The binder, a 92-residue helical minibinder, covered a surface of an actinomycete HIT family hydrolase formed by a short N-terminal helix, the loop and strand that follow it, and a helix near the C-terminus. All structures were computed rather than measured, so every effect on binding is a prediction.

Target: MSSVFTKIIDGELPARFVYRDDKVAAFLSIEPIRYGHVLVVPVEEVDRWTDVEPATWTHLNDVAQHVGRAIIEVFGSARAGYLIAGFEVPHAHIHVFPADDMGGYNLADTIPADQTDPEKMDDAAERLRAALDMGDL

Starting design: SLEEALERFARNFFKYQNEFVDFLARRTRKKIRKLRKKGEDVEEVKESFLKELKRIMKGIRKAKRKNEGFELFEELAEEFLERLEELMEEIQ

The predicted pose of the binder on its target:
Amino acid sequence: MSSVFTKIIDGELPARFVYRDDKVAAFLSIEPIRYGHVLVVPVEEVDRWTDVEPATWTHLNDVAQHVGRAIIEVFGSARAGYLIAGFEVPHAHIHVFPADDMGGYNLADTIPADQTDPEKMDDAAERLRAALDMGDL
Amino acid sequence: SLEEALERFARNFFKYQNEFVDFLARRTRKKIRKLRKKGEDVEEVKESFLKELKRIMKGIRKAKRKNEGFELFEELAEEFLERLEELMEEIQ
């Protein structure tokens, strides 16, 4: 069975993409820590990040770094958080999100999907896409 | 109401799919412009774009099958698939 991320990557399920190429996809988390929380994901379905093909792993991190710069530019946070957990969805993914302190590193303390503001989600995706378009990915 | 929620689901689904495709097309055109500026071949970028559109078309057909009998979803899916076919023709 394909993961929920594979279904998003294949267009079977919707998501707010901010980047996509043949190896990597990046889209907003539907339960963000803060608006601007992005998941950076390999197109190939690999459960654990330690099993991702090395060239793909390198490209994943290149994309994650660009996403992190875009997050700081757009949201003005002190940092961009970088976190891999992988316990809920068996498809490798890097969390990249606006962070101002250690309290912002809490994947258990998110905005539930039914409480997110769709206009803020749309705005976040649009601004991140624009910032990434100015970069040279 | 349930009817209103289903309509919102279908319209948002294709809103996000159209936004994704818009982004992909813009990035593809940007890459093509850069390669042409360098005098370099663009066929690999075009082929990658076509491959991604075909992948999305397959996913939409799966989504359409899962929503069989939901007329609005089926109509929007057909409109979206026609748009993707037009984009595939235009890139060539």

Round 1 made the replacement I56S in the binder's second helix, where the isoleucine grazed target D10. With it, the binder was predicted to grip more loosely than the working design, at this point the starting sequence. Serine also grazed D10, so the contacts did not explain the loss; poorer packing within the binder may have contributed.

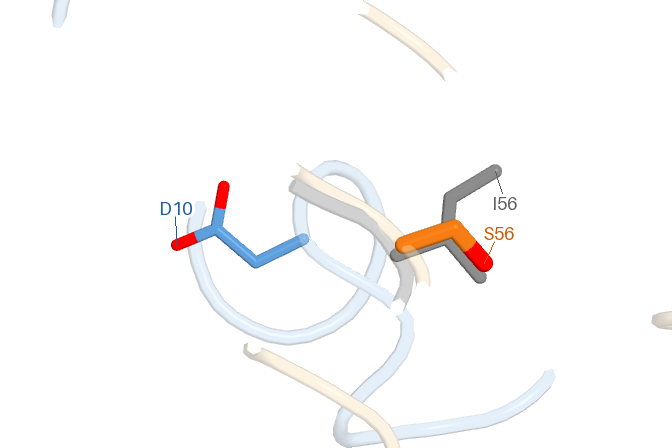
I56S beside target D10, with the old side chain gray, the new one orange and target residues blue. Dashes in these pictures mark polar contacts in a single prediction; the discussion ignores those that don't recur across predictions.

Round 2 tested F20Q in the first helix, where the phenylalanine lay against target F17 and R20. The prediction pointed to an affinity gain, and F20Q was carried forward. Glutamine kept that packing and hydrogen-bonded to target R20, probably suiting this partly polar site better than a ring. The binder's G59 also gained a backbone hydrogen bond with target D10.

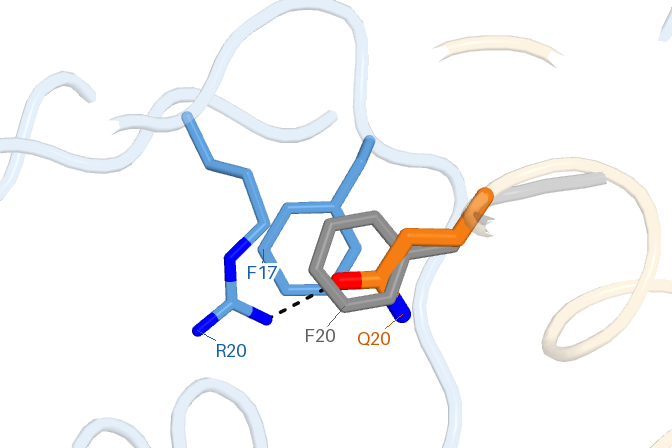
F20Q with target F17 and R20.

Round 3 combined F13Y, Y16R, K51R and K62E. F13 had rested on target E12, L13 and P14, while Y16 packed against target P14 and R16 and hydrogen-bonded to the latter. K51 had brushed target D22, and K62 lay on target E12. Predicted binding was impaired. Despite new salt bridges to target D122 and D22, the binder now placed arginine near target R16 and glutamate near target E12, so repulsion may have outweighed the gains.

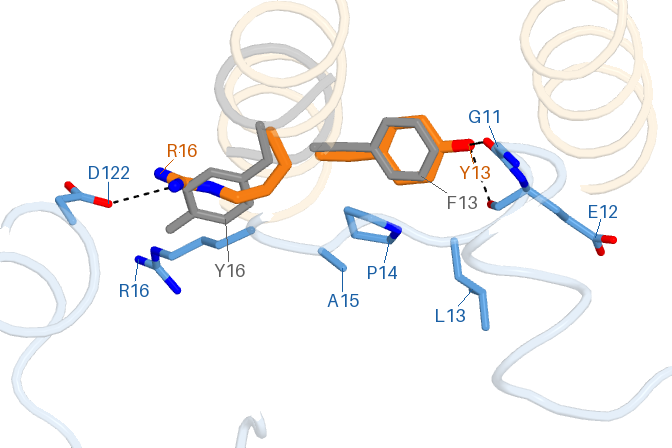
F13Y and Y16R with target G11 through R16 and D122.

Round 4 paired F13L, at the ring covering target E12 to P14, with R27K, whose arginine lay on target Y19 and hydrogen-bonded to the backbone of target L137. The computed result was a large loss relative to the working design. No reliable binding arrangement emerged, and the responsibility of each replacement remained unknown.

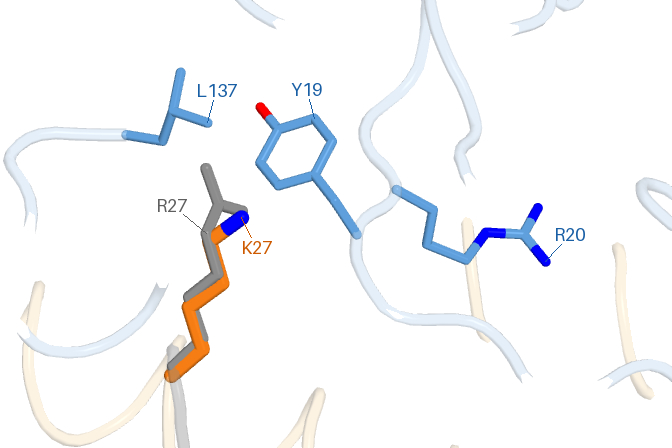
R27K overlaid on the earlier pose, with target Y19, R20 and L137.

Round 5 introduced N12I at a first-helix position lacking steady target contact. A severe impairment of binding was predicted. The variant could not be placed on the target with confidence, which the contacts did not explain.

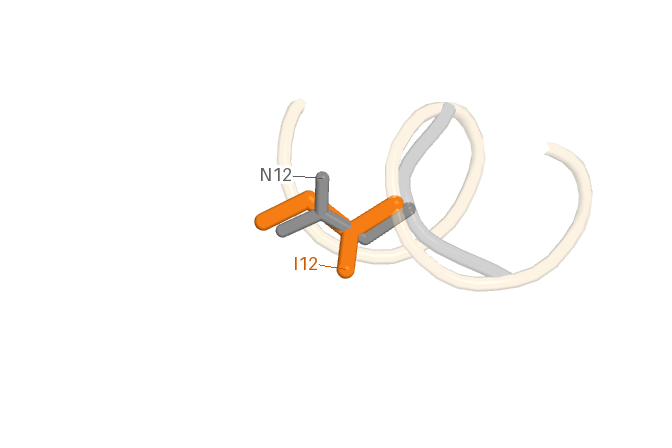
N12I overlaid on the earlier pose, with no target residue close enough to draw.

Round 6 made L24E, E52A, R55Y and K66L. L24 had packed against target R20, and E52, R55 and K66 formed salt bridges with target R20, D10 and E12, respectively. The binder was then expected to hold far more loosely. Those bridges disappeared, as did the hydrogen bond from the binder's Q20, and Y55 lay on target V43 instead. These combined losses were a plausible cause.

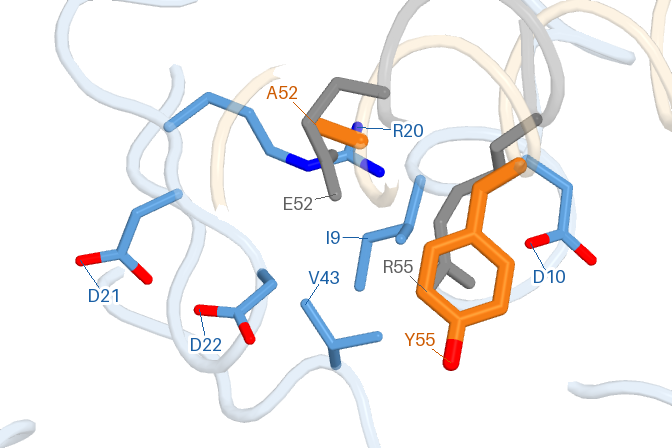
R55Y and E52A with target I9, D10, R20, D21, D22 and V43.

Round 7 joined Q20R, at the glutamine bonded to target R20, with R27T, at the arginine touching target Y19 and L137. The model indicated little effect on affinity, and the working design stayed. The new arginine hydrogen-bonded to the backbone of target I8 and I9 but sat near the like-charged target R20, whose backbone T27 bonded. Gains and penalties may have cancelled.

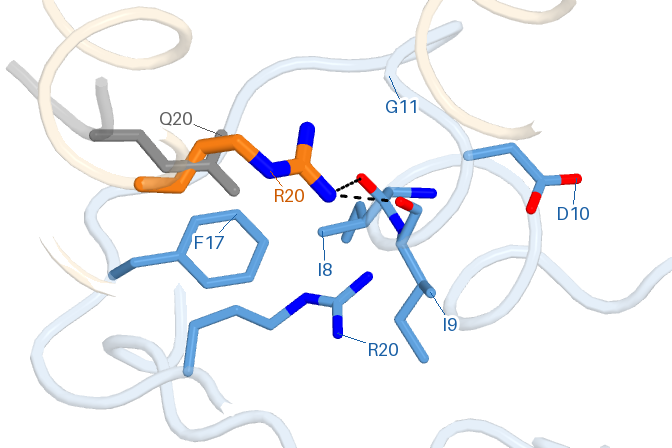
Q20R with target I8 through G11, F17 and R20.

Round 8 comprised F23Q, K51S, E52D and R55Y. F23 had covered target V18, Y19 and R129, K51 skimmed target D22, and E52 and R55 paired with target R20 and D10. Modelled binding was greatly impaired, with no dependable pose. Removing hydrophobic cover at position 23 was one possible cause, though it was not isolated.

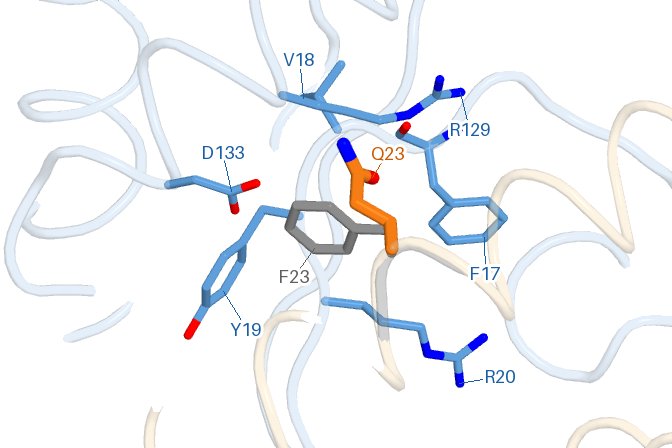
F23Q overlaid on the earlier pose, with target F17 through R20, R129 and D133.

Round 9 tested R26K, where the arginine only just reached target D133. The prediction was parity with the working design, which was retained. Lysine formed a salt bridge with D133, but such pairs may be worth little at an interface edge, where water competes.

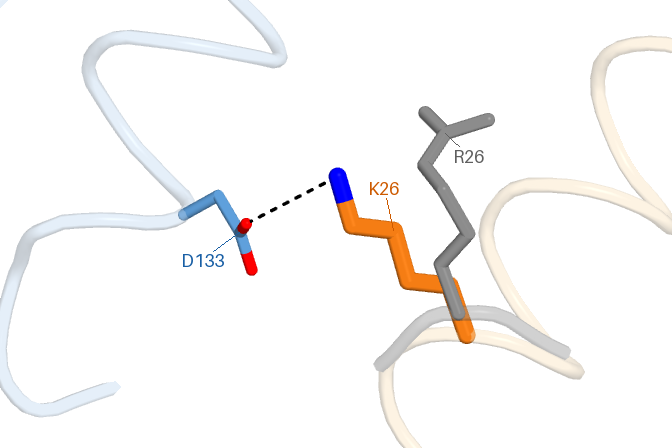
R26K with target D133.

Round 10 changed the binder by F70N, at a loop residue with no lasting target contact. No net effect on binding was predicted, and the replacement was set aside. Asparagine likewise stayed off the target.

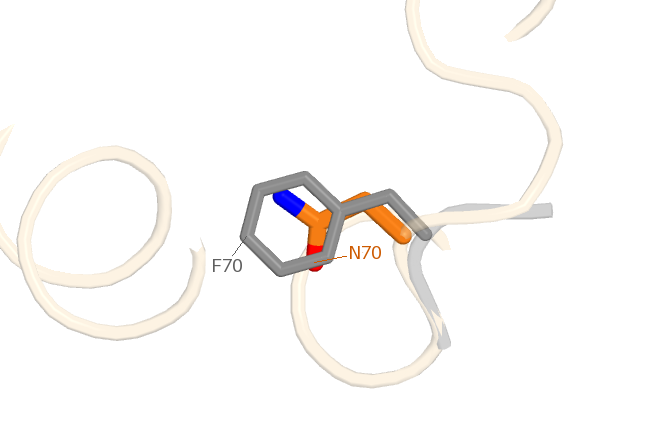
F70N, with no target residue close enough to draw.

Round 11 made L24I, where the leucine rested on target R20. The variant was expected to grip about as tightly as the working design and was not adopted. Isoleucine kept the contact, suggesting that either aliphatic shape could cover the arginine's hydrocarbon stem.

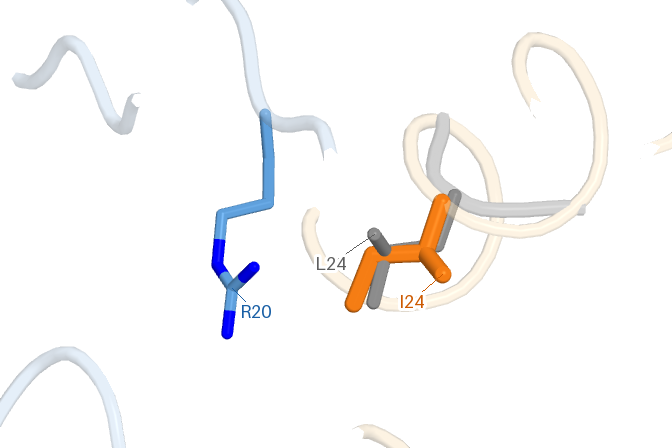
L24I with target R20, the old binder overlaid on the new pose.

Round 12 grouped F23W, R26Q, E52D and G59A. F23 had packed on target V18, Y19 and R129, R26 grazed target D133, E52 paired with target R20, and G59 bonded to the backbone of target D10. The prediction signalled a large affinity loss, and the pose was uncertain. Added bulk at 23 or 59 may have crowded the interface, but E52D, shared with round 8, was also suspect.

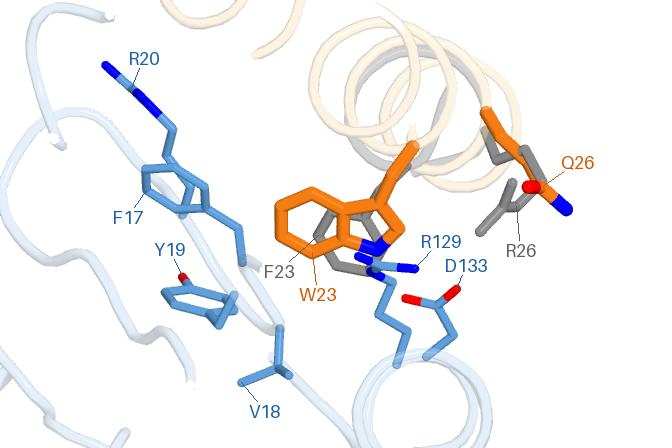
F23W and R26Q with target F17 through R20, R129 and D133.

Round 13 tested Q17L, where the glutamine hydrogen-bonded to the backbone of target G11. Binding was predicted to be much weaker, with no trustworthy pose. Leucine cannot form that side-chain bond, which suggested that this target loop needed a polar partner.

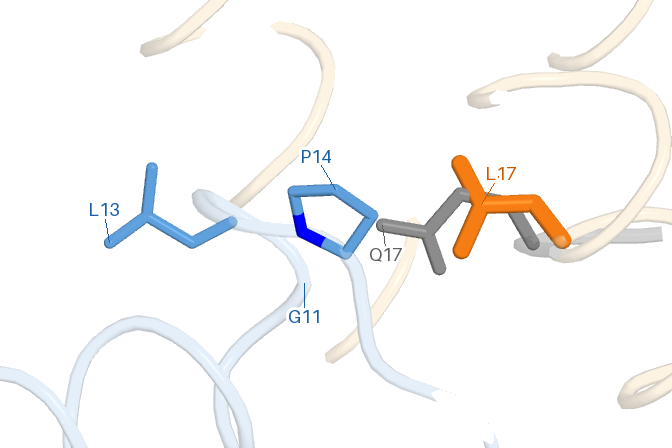
Q17L overlaid on the earlier pose, with target G11, L13 and P14.

Round 14 paired R27N with R55M. R27 had touched target Y19 and L137, while R55 packed on target I9 and D10, forming a salt bridge with D10 but lying near target R20. The computed result was a gain, and both replacements entered the working design. N27 packed on target Y19 and D21 and bonded to the backbone of target R20, while M55 kept contact with D10. The new hydrogen bond, relief of repulsion near target R20, or both may have helped.

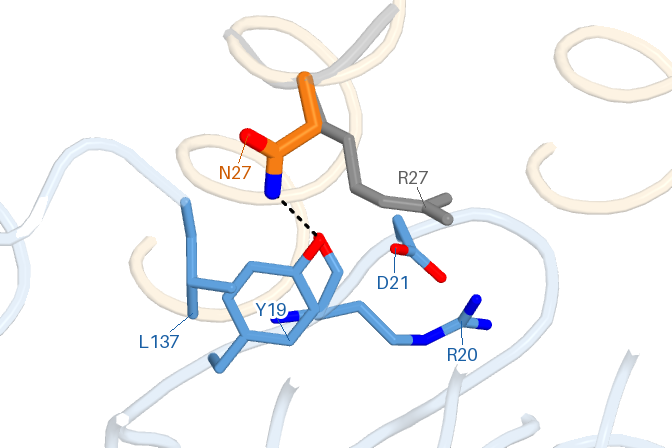
R27N with target Y19, R20, D21 and L137, the old binder overlaid on the new pose.

Round 15 combined Q17N, F23I, K38R and E52M. Q17 had bonded to the backbone of target G11 and L13, and F23 lay across target F17 to R20 and R129. K38 had no steady contact, and E52 paired with target R20. Enhanced binding was predicted, and all four were kept. N17 preserved the G11 bond, I23 covered the same patch, and R38 stayed clear. M52 packed on target D22 and V43, so nonpolar contact may have been a good exchange for the salt bridge, though no replacement could be credited alone.

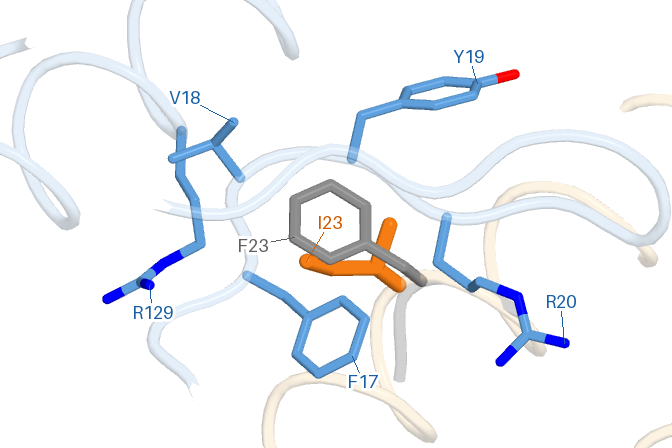
F23I with target F17 through R20 and R129.

Round 16 made L24N, M55H, G59H and K62R. L24 had lain on target R20 and D21, M55 on target I9 and D10, and K62 on target E12, while G59 skimmed target D10 to E12. The variant was expected to grip far more loosely. N24 kept its neighbors, H55 bonded to D10 but left I9, H59 pressed against D10 and E12, and R62 lost contact. Crowding at 59 and reduced hydrophobic cover were possible causes.

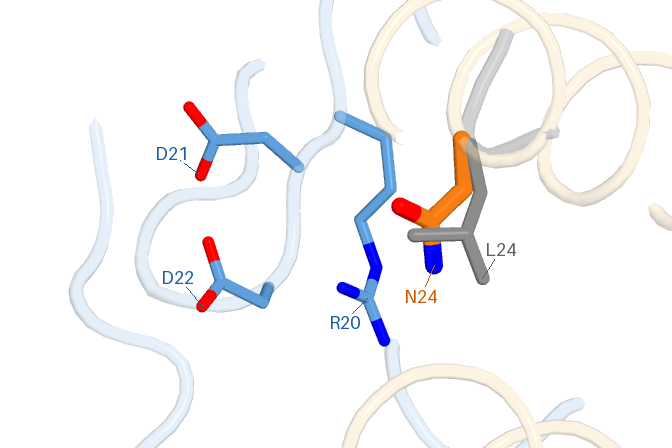
L24N with target R20, D21 and D22.

Round 17 comprised N27K, K30R, K31R and I60Y. N27 had bonded to the backbone of target R20, K30 brushed target L137, K31 paired with target D22, and I60 rested on target G11. The prediction indicated an affinity loss. K27 and R30 bonded to the backbone near the target's C-terminus, and Y60 stayed on G11. That probably failed to repay the loss of the R20 backbone bond, the D22 bridge and the bond from the binder's N17 to G11.

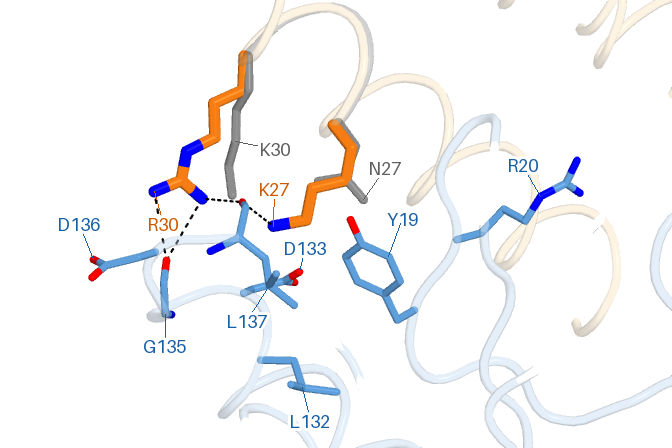
N27K and K30R with target Y19, R20, L132, D133, G135, D136 and L137.

The best design overall came from round 15 and carried Q17N, F20Q, F23I, R27N, K38R, E52M and R55M. It was predicted to bind far better than the starting design, with a confidently modelled interface.

Final design: SLEEALERFARNFFKYNNEQVDILARNTRKKIRKLRKRGEDVEEVKESFLKMLKMIMKGIRKAKRKNEGFELFEELAEEFLERLEELMEEIQ

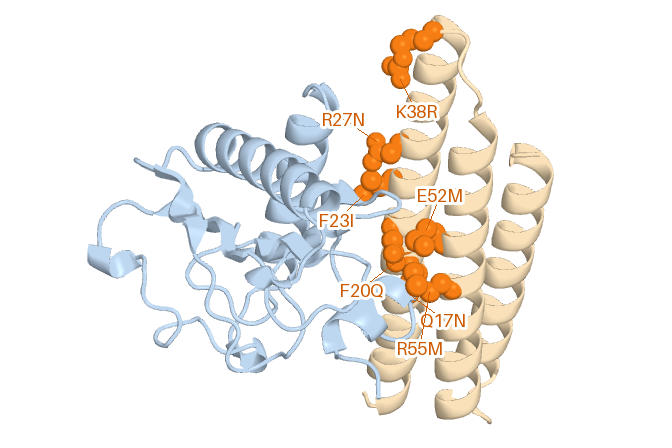
The final complex, with the target pale blue, the binder pale orange and side chains differing from the start as orange spheres.

Against this target, the predictions favored a first helix that mixed packing with neutral hydrogen bonding. The binder's F13 and Y16 covered the target loop from E12 to R16, and a hydrophobic residue at 23 lay across the V18 to R20 strand, with another at 24 on target R20. Amide side chains at binder positions 17, 20 and 27 engaged the target's G11 backbone, R20 and the R20 backbone, respectively. In the second helix, the favored design placed methionine at 52 and 55, near target V43 and I9, and kept isoleucine at 56 and glycine at 59. Salt bridges to target E12, D22, R129 and D133 bordered this core, although added bridges did not reliably improve predicted binding.

The predictions argued against leucine at binder position 17, serine at 56 and isoleucine at 12. Less certainly, because these changes came only in groups, they disfavored like charges facing target E12 or R16, polar residues at 23 or 24, tryptophan at 23, lysine at 27, aspartate at 52, rings at 55 and anything larger than glycine at 59.